How does an antibody grip a surface where greasy side chains, acidic groups and bare peptide backbone lie side by side? Burying the first is usually favorable, but the others give up water at a price unless they find a partner. That is the problem posed by this site on a DUF1059 domain-containing protein from Nocardioides.

Target sequence: MTAYAGACQDLGFICDWRVSADRRSAAVDGLVDHLNEIHATGSTSPALSAVVDSHITETPAGTSGGAHTKEHAS

Starting antibody Fv: VH: EVQLVESGGGLVQPGGSLRLSCAASGFTFSKSIMVWVRQAPGKGLEWVAFIVHVLDFTYYADTMKGRFTISRDNSKNTLYLQMNSLRAEDTAVYYCTRLSQYKFMIDVWGQGTLVTVSS VL: DIQMTQSPSSLSASVGDRVTITCSASSSNNYLYWYQQKPGKSPKPWIYRVTNLESGVPSRFSGSGSGTDFTLTISSLQPEDFATYYCQHESGLTMTFGQGTKVEIK

Backbone model:
């Protein structure tokens, strides 16, 4: 039951866009794709992926009393 | 106490080069988006370039592309603008500026430094 | 690059008049900002994200609009409002200023 989130502005871009995903790799890939598409950062760079990964936050899903449960394989 | 102080302006001949510097203080420079904006005498504001803090990605106005380079040295809290192949239409006051993180507004402006490109 | 069309380029008005300045952007988003500049001075941040007044900006100023069309309004012009006003748009890749509107007091 884990949510992985990232914010484009926390990477220092002029952008309110955010990602949320049930897997860390999906959040990283989503934010990298957004940066490439919207901010023209270039293709997949290991350096960019590493910086993005360091800015992904993990929160337990369902702490608000919601009925959301999710198993995360990775 | 946030301050931006530009230097390095002056008179230069067409085709010449000049490097502007901007000394920053009173904020975490390495985590800030920095912007160069210019204003020709009696004319409006024109964006030149900005640099973001992640991996120092840089962005340029089309008219500056290939001639100007924005960069920074976080250890010296200094922003730079390298200007090459200068033309008369590059004559302007050049402002060093900071972009606010959440508003995305240029909230701090330096006093400007004048670049005059003339024979 | 994004195109910005600001109008009018200049205007003269009397103290107490309602003044309206418009900006049109070629790209639709609400990252639209206004700056005030007085002669010989650096510009000042004035309105951010279309409608939000910066600290210290008098309540006679307002911003409105959405998408591509935006307006700065001064409800009752005062002598200290003599200045040039610039709109500015940003896309996350580029920033573009309007040409400016010089406001003169009759």
């Amino acid at each position: 039951m884990t949510a992985y989130a990232g914010a484009c502005q926390d990477l220092g871009f002029i952008c309110d866009w955010r990602v949320s995903a049930d897997r860390r790799s999906a959040a990283v890939d989503g934010l990298v794709d957004h940066l490439n598409e919207i901010h023209a950062t270039g293709s997949t760079s290991p350096a960019l992926s590493a910086v993005v990964d360091s800015h992904i936050t993990e929160t337990p899903a369902g702490t608000s009393g919601g009925a959301h449960t999710k198993e995360h394989a990775s | 106490e946030v301050q931006l102080v530009e230097s390095g302006g002056g008179l230069v001949q067409p085709g010449g080069s000049l490097r502007l510097s901007c000394a920053a203080s009173g904020f975490t420079f390495s985590k800030s988006i920095m912007v160069w904006v210019r204003q020709a005498p009696g004319k409006g504001l024109e964006w030149v370039a900005f640099i973001v803090h992640v991996l120092d990605f840089t962005y340029y106005a089309d008219t500056m592309k290939g001639r100007f380079t924005i960069s920074r040295d976080n250890s010296k809290n200094t922003l730079y603008l390298q200007m090459n192949s200068l033309r008369a239409e590059d004559t302007a006051v050049y402002y060093c500026t900071r972009l606010s993180q959440y508003k995305f507004m240029i909230d701090v402006w330096g006093q400007g430094t004048l670049v005059t490109v003339s024979s | 690059d994004i195109q910005m069309t600001q109008s009018p380029s200049s205007l003269s008005a009397s103290v107490g008049d309602r003044v309206t300045i418009t900006c049109s952007a070629s790209s639709s988003n609400n990252y639209l900002y206004w700056y005030q500049q007085k002669p010989g001075k650096s510009p000042k941040p004035w309105i951010y994200r279309v409608t939000n007044l910066e600290s210290g900006v008098p309540s006679r100023f307002s911003g409105s609009g959405s998408g591509t069309d935006f307006t700065l309004t001064i409800s009752s012009l005062q002598p200290e409002d003599f200045a040039t006003y610039y709109c500015q748009h940003e896309s996350g890749l580029t920033m573009t200023f309007g040409q400016g509107t010089k406001v003169e007091i009759k």

All structures here are modeled, and every verdict on binding is a prediction drawn from them, not a measurement. HC and LC mark the antibody's heavy and light chains, each numbered sequentially; residues without a chain label belong to the target. Each mutant is built on, and compared with, the incumbent, the best design so far.

LC Glu90, in CDR-L3, lies against the target's Ile14. What does LC E90Y do?

Prediction: a gain, and the mutant becomes the incumbent. Tyrosine touches the same Ile14, so the likely benefit is the removal of a charge from beside a hydrophobic side chain.

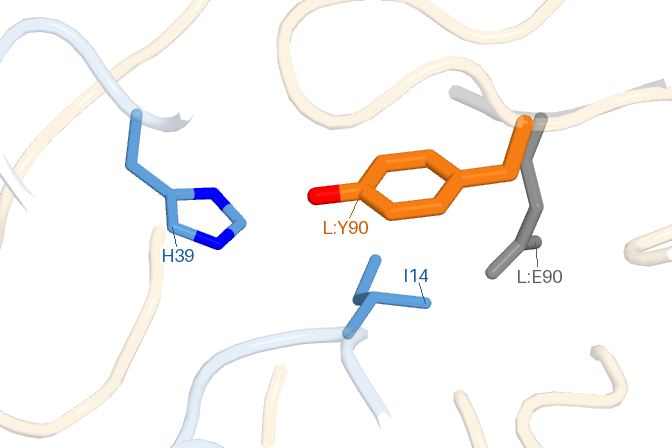
LC E90Y beside Ile14 and His39, with the old side chain gray, the new one orange and target residues blue. In every panel, a dashed line is a polar contact in that particular model; the text follows the consensus of the predictions, so the two can differ.

HC Val52, in CDR-H2, rests on Gly12 and Phe13. How does the small polar replacement HC V52S fare?

Prediction: it scores far below the incumbent. The model cannot place this mutant reliably, so there are no new contacts to read. Plausibly this spot needs snug nonpolar cover.

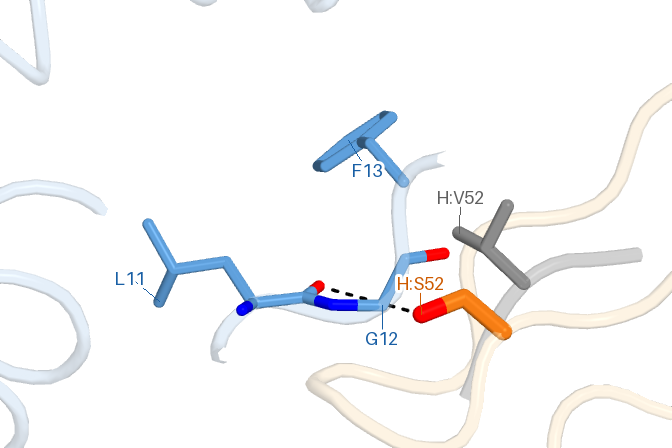
HC V52S with Leu11, Gly12 and Phe13.

In the same loop, HC Tyr59 hydrogen-bonds to the backbone of His39. Asparagine also makes hydrogen bonds, so what follows from HC Y59N?

Prediction: a large loss. Asparagine keeps no lasting hold on the target, probably because it is too short. HC Phe50 also leaves Ile14, and LC Tyr31 no longer rests against Asp16, suggesting that the disturbance spreads.

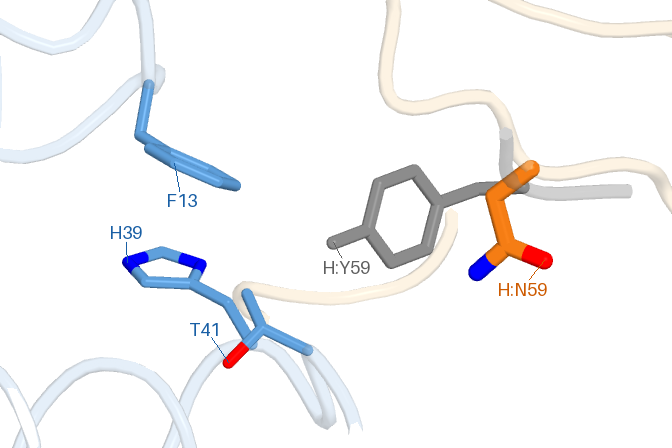
HC Y59N with Phe13, His39 and Thr41.

LC Tyr31, in CDR-L1, leans on Asp16 and hydrogen-bonds to its backbone. What happens when LC Y31F removes the hydroxyl?

Prediction: the replacement is neutral, and the incumbent stays. Phenylalanine lies against Cys15 and Asp16 without the hydrogen bond, which apparently adds little.

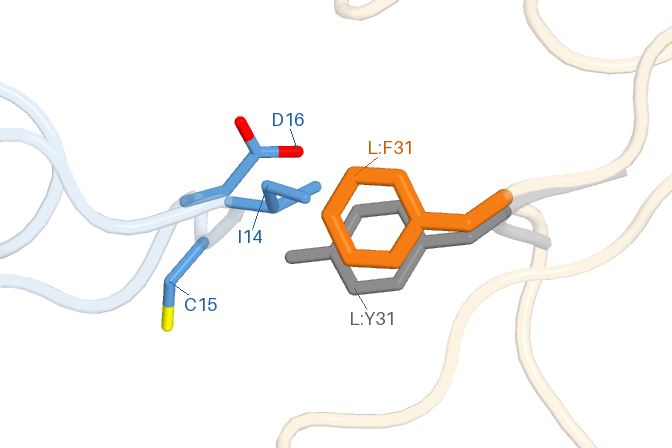
LC Y31F with Ile14, Cys15 and Asp16.

LC Leu93, in CDR-L3, touches His39. What comes of putting a ring there with LC L93F?

Prediction: the mutant scores below the incumbent. Yet phenylalanine reaches both His39 and Ala40, and LC Tyr90 gains hydrogen bonds to His39 and the Ile14 backbone. The contacts do not explain this loss.

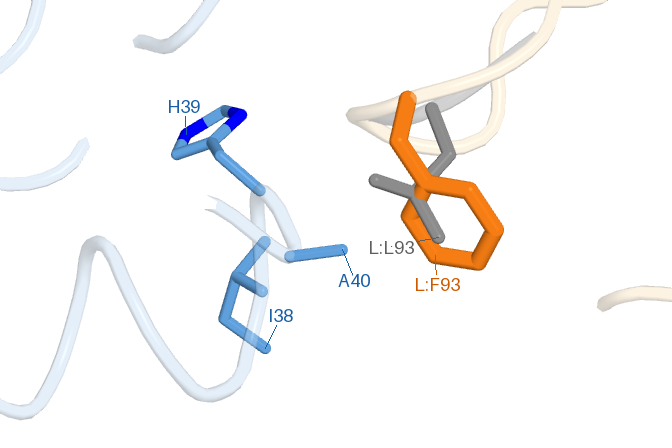
LC L93F with Ile38, His39 and Ala40.

HC Phe104, in CDR-H3, covers Gln9, Ile14 and Cys15. How does a smaller, more polar ring, HC F104H, compare?

Prediction: it is deleterious. Histidine keeps Ile14 and Cys15 and hydrogen-bonds to Gln9, but that bond seemingly cannot repay the cost of burying a polar ring against nonpolar neighbors.

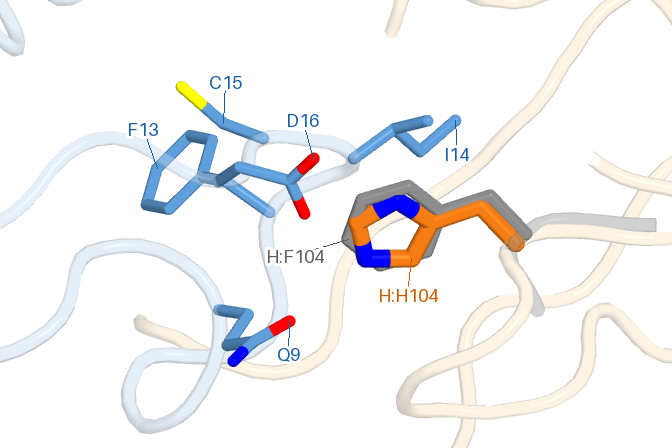
HC F104H with Gln9, Ile14 and Cys15.

And if HC F104W offers a larger ring to the same Gln9, Ile14 and Cys15?

Prediction: no real change, so phenylalanine stays. Tryptophan keeps those partners and adds Asp16, while HC Ile33 and HC Val54 lose Phe13 and HC Leu55 loses Ala47. The extra surface may be offset by a looser fit elsewhere.

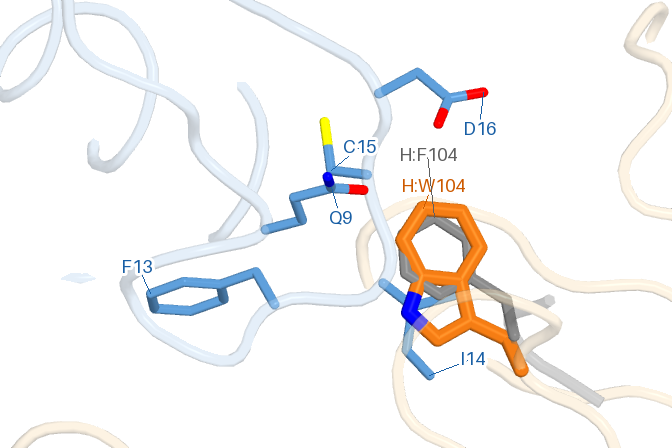
HC F104W with Gln9, Ile14, Cys15 and Asp16.

What if HC F104D exchanges the ring over Gln9, Ile14 and Cys15 for a short acid?

Prediction: the replacement is strongly deleterious. Aspartate retains only Ile14 and brings its negative charge close to Asp16, while HC Phe50 slips off Ile14. Repulsion and lost nonpolar cover probably act together. Taken as a series, these mutants point to a need for a large, mostly hydrophobic side chain.

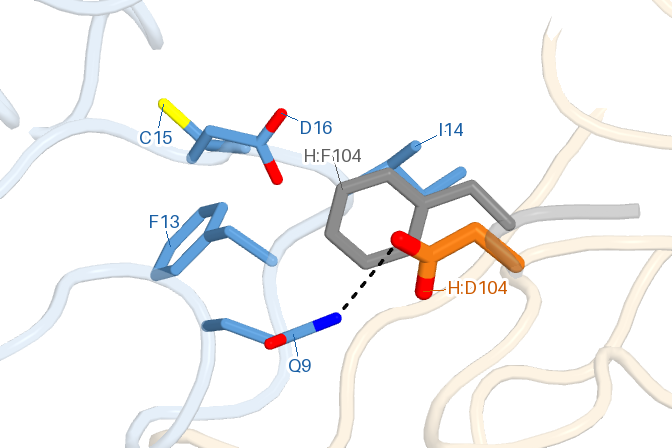
HC F104D with Gln9, Ile14, Cys15 and Asp16.

The incumbent's LC Tyr90 sits against Ile14. Where does LC Y90H land?

Prediction: about level with the incumbent, which keeps its tyrosine. Histidine also touches Ile14. Since either ring serves, what matters is probably having a largely uncharged group where the glutamate began.

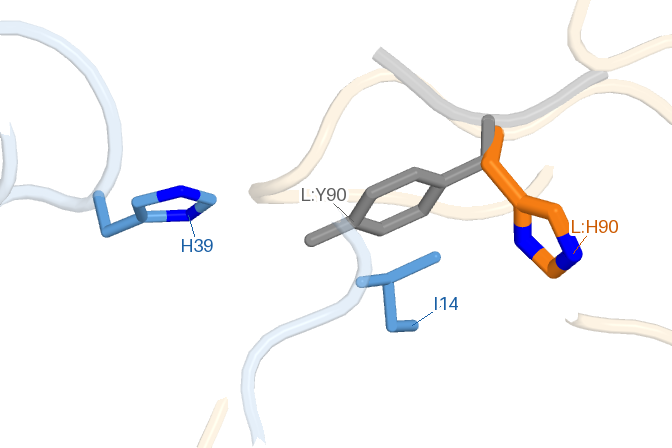
LC Y90H with Ile14 and His39.

Return to LC Tyr31, with its ring on Asp16 and its bond to that residue's backbone. What is the effect of removing the ring with LC Y31S?

Prediction: neutral, and the replacement is not kept. Serine has no persistent contact with the target. Elsewhere the HC Gln101 backbone gains a hydrogen bond to Gln9, and HC Ile33 loses Phe13. Either these shifts balance or the tyrosine contributes little.

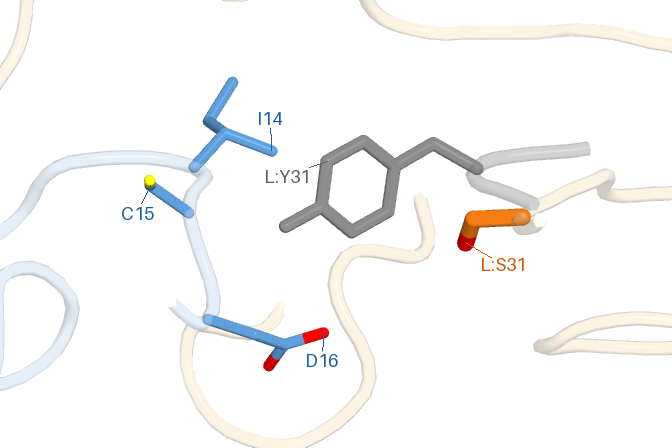
LC Y31S with Ile14, Cys15 and Asp16.

HC Leu55, in CDR-H2, meets Ala47, Leu48 and Val51 on a target helix. What does trimming it with HC L55A do?

Prediction: a loss. Alanine no longer engages the helix, and HC Val54 parts from Phe13. Leucine's length appears necessary to reach this hydrophobic patch.

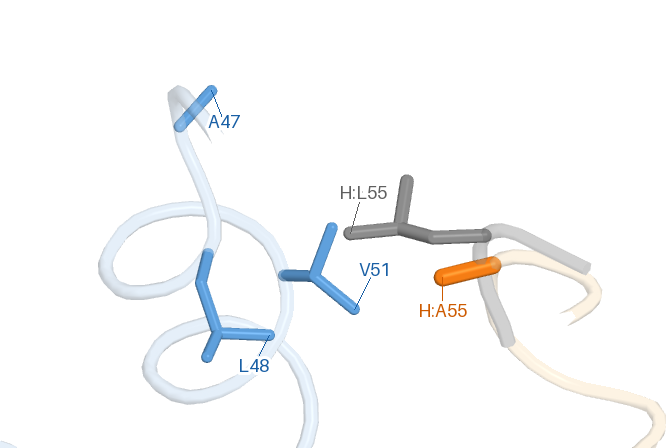
HC L55A with Ala47, Leu48 and Val51.

HC Ile33, in CDR-H1, contacts Gly12 and Phe13. How does HC I33T, still branched but smaller and bearing a hydroxyl, perform?

Prediction: it is beneficial and joins the incumbent. Threonine hydrogen-bonds to the Gly12 backbone. HC Tyr59 now touches Phe13 and HC Gln101 bonds to Asp10, although HC Val54 loses Phe13. Glycine leaves its backbone accessible, and giving that backbone a short polar partner may account for the gain.

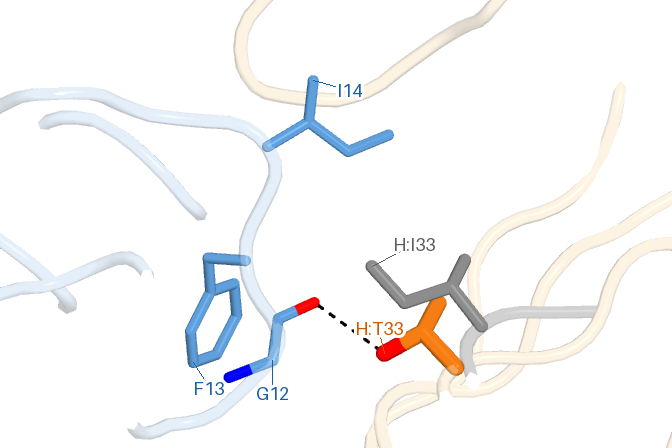
HC I33T with Gly12, Phe13 and Ile14.

HC His53, in CDR-H2, lies over Leu11 and Gly12 and also hydrogen-bonds to the Gly12 backbone. What should we expect of HC H53F?

Prediction: the mutant scores above the incumbent and takes its place. Phenylalanine covers the same residues without the bond. HC Gln101 shifts its hydrogen bond to the backbone of Asp10, and HC Tyr102 gains one to that aspartate. A nonpolar ring likely suits Leu11 better, and HC Thr33 may already satisfy Gly12.

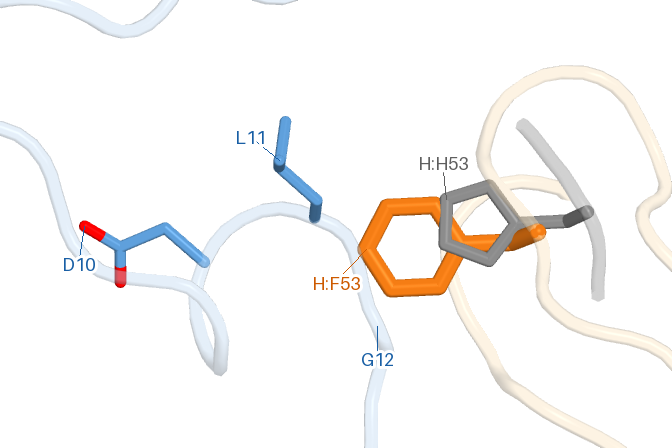
HC H53F with Asp10, Leu11 and Gly12.

Further along CDR-H2, HC Phe57 touches Phe13, Thr41 and Leu48. What is the verdict on HC F57S?

Prediction: deleterious. Serine holds on to Phe13 alone. The ring presumably earns its place by bridging the target's loops and the helix that carries Leu48.

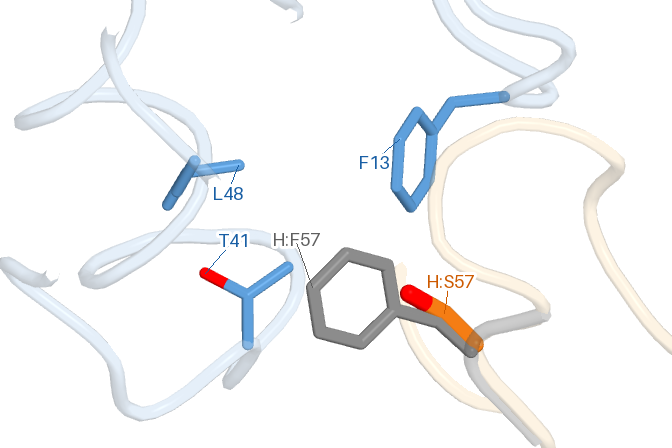
HC F57S with Phe13, Thr41 and Leu48.

LC Tyr31 still meets Asp16 and its backbone. What does a flexible side chain bring in LC Y31M?

Prediction: neither gain nor loss, and tyrosine remains. Methionine settles against Ile14 instead, which again suggests that this position's hold on Asp16 is dispensable.

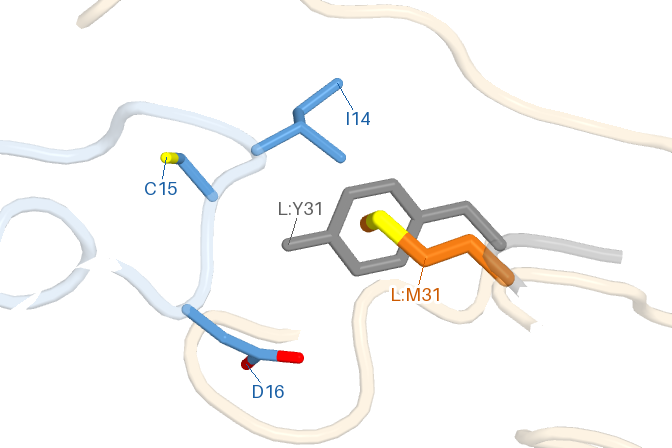
LC Y31M with Ile14, Cys15 and Asp16.

HC Phe50, at the start of CDR-H2, presses on Ile14. How does HC F50M compare?

Prediction: it scores alongside the incumbent and is not adopted. Methionine preserves the Ile14 contact, so nonpolar bulk seems sufficient here, with or without a ring.

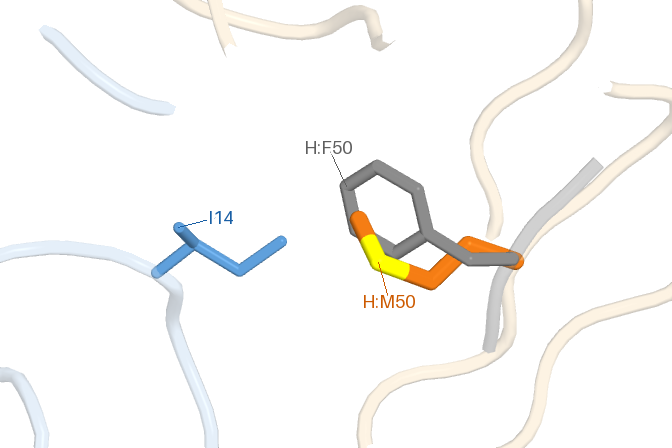
HC F50M with Ile14.

Suppose LC Y31L puts a branched hydrocarbon in place of the tyrosine that touches Asp16 and bonds to its backbone. What then?

Prediction: the effect is neutral, leaving the incumbent unchanged. Leucine only grazes Ile14 and Asp16. With aromatic, aliphatic and small polar residues all scoring alike, this position appears to bear little load.

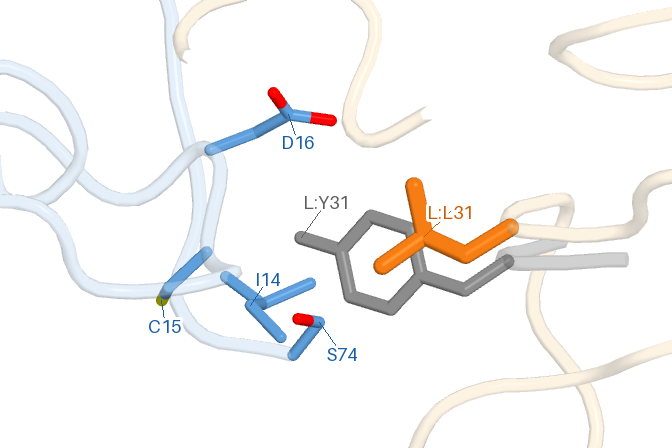
LC Y31L with Ile14, Cys15, Asp16 and Ser74.

LC Gly92, in CDR-L3, hydrogen-bonds through its own backbone to His39. What does adding a side chain with LC G92S do?

Prediction: no appreciable change, so glycine stays. Serine keeps that bond, touches Ile38 and bonds to its backbone. LC Tyr31 gains a hydrogen bond to Asp16, while HC Tyr59 stops resting on His39. The new bonds may do little more than replace those made with water.

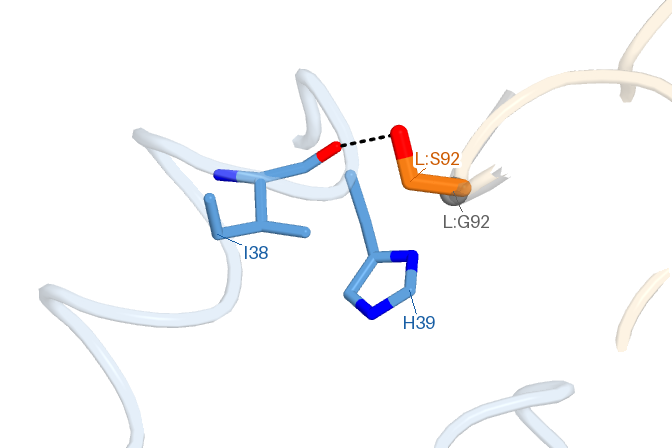
LC G92S with Ile38 and His39.

The best design therefore carries LC E90Y, HC I33T and HC H53F. Together they give a large predicted gain over the start, with a confidently modeled interface.

Final design: VH: EVQLVESGGGLVQPGGSLRLSCAASGFTFSKSTMVWVRQAPGKGLEWVAFIVFVLDFTYYADTMKGRFTISRDNSKNTLYLQMNSLRAEDTAVYYCTRLSQYKFMIDVWGQGTLVTVSS VL: DIQMTQSPSSLSASVGDRVTITCSASSSNNYLYWYQQKPGKSPKPWIYRVTNLESGVPSRFSGSGSGTDFTLTISSLQPEDFATYYCQHYSGLTMTFGQGTKVEIK

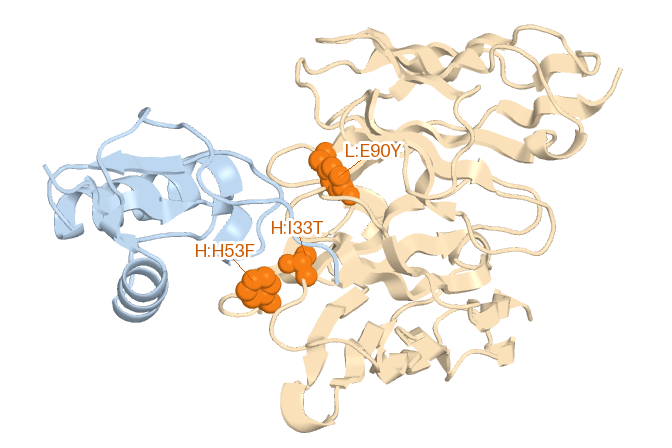
The whole final complex, with the target pale blue, the binder pale orange and side chains that differ from the start as orange spheres.

So what does this target want? The predictions favor hydrophobic cover over the stretch from Leu11 to Cys15 and the nearby helix. CDR-H2 supplies much of it: compact HC Val52 on Gly12 and Phe13, a nonpolar ring at HC 53 over Leu11, HC Leu55 reaching the helix, and HC Phe57 spanning Phe13, Thr41 and Leu48. Around Ile14, they favor phenylalanine or tryptophan at HC 104 and tyrosine or histidine at LC 90, and accept phenylalanine or methionine at HC 50.

The favored polar groups meet target backbone: short HC Thr33 at Gly12 and long HC Tyr59 at His39. LC Arg49 forms a salt bridge with Asp16 in both the starting and final models, though no mutant tests its worth. LC 31 is permissive, and LC 92 tolerates serine.

The predictions argue against acids near Ile14 and Asp16, a small polar ring at HC 104, phenylalanine at LC 93, and shrinking HC 52, 55, 57 or 59. They also caution against trusting a new hydrogen bond for its own sake, since such bonds appear in predicted gains, ties and losses alike.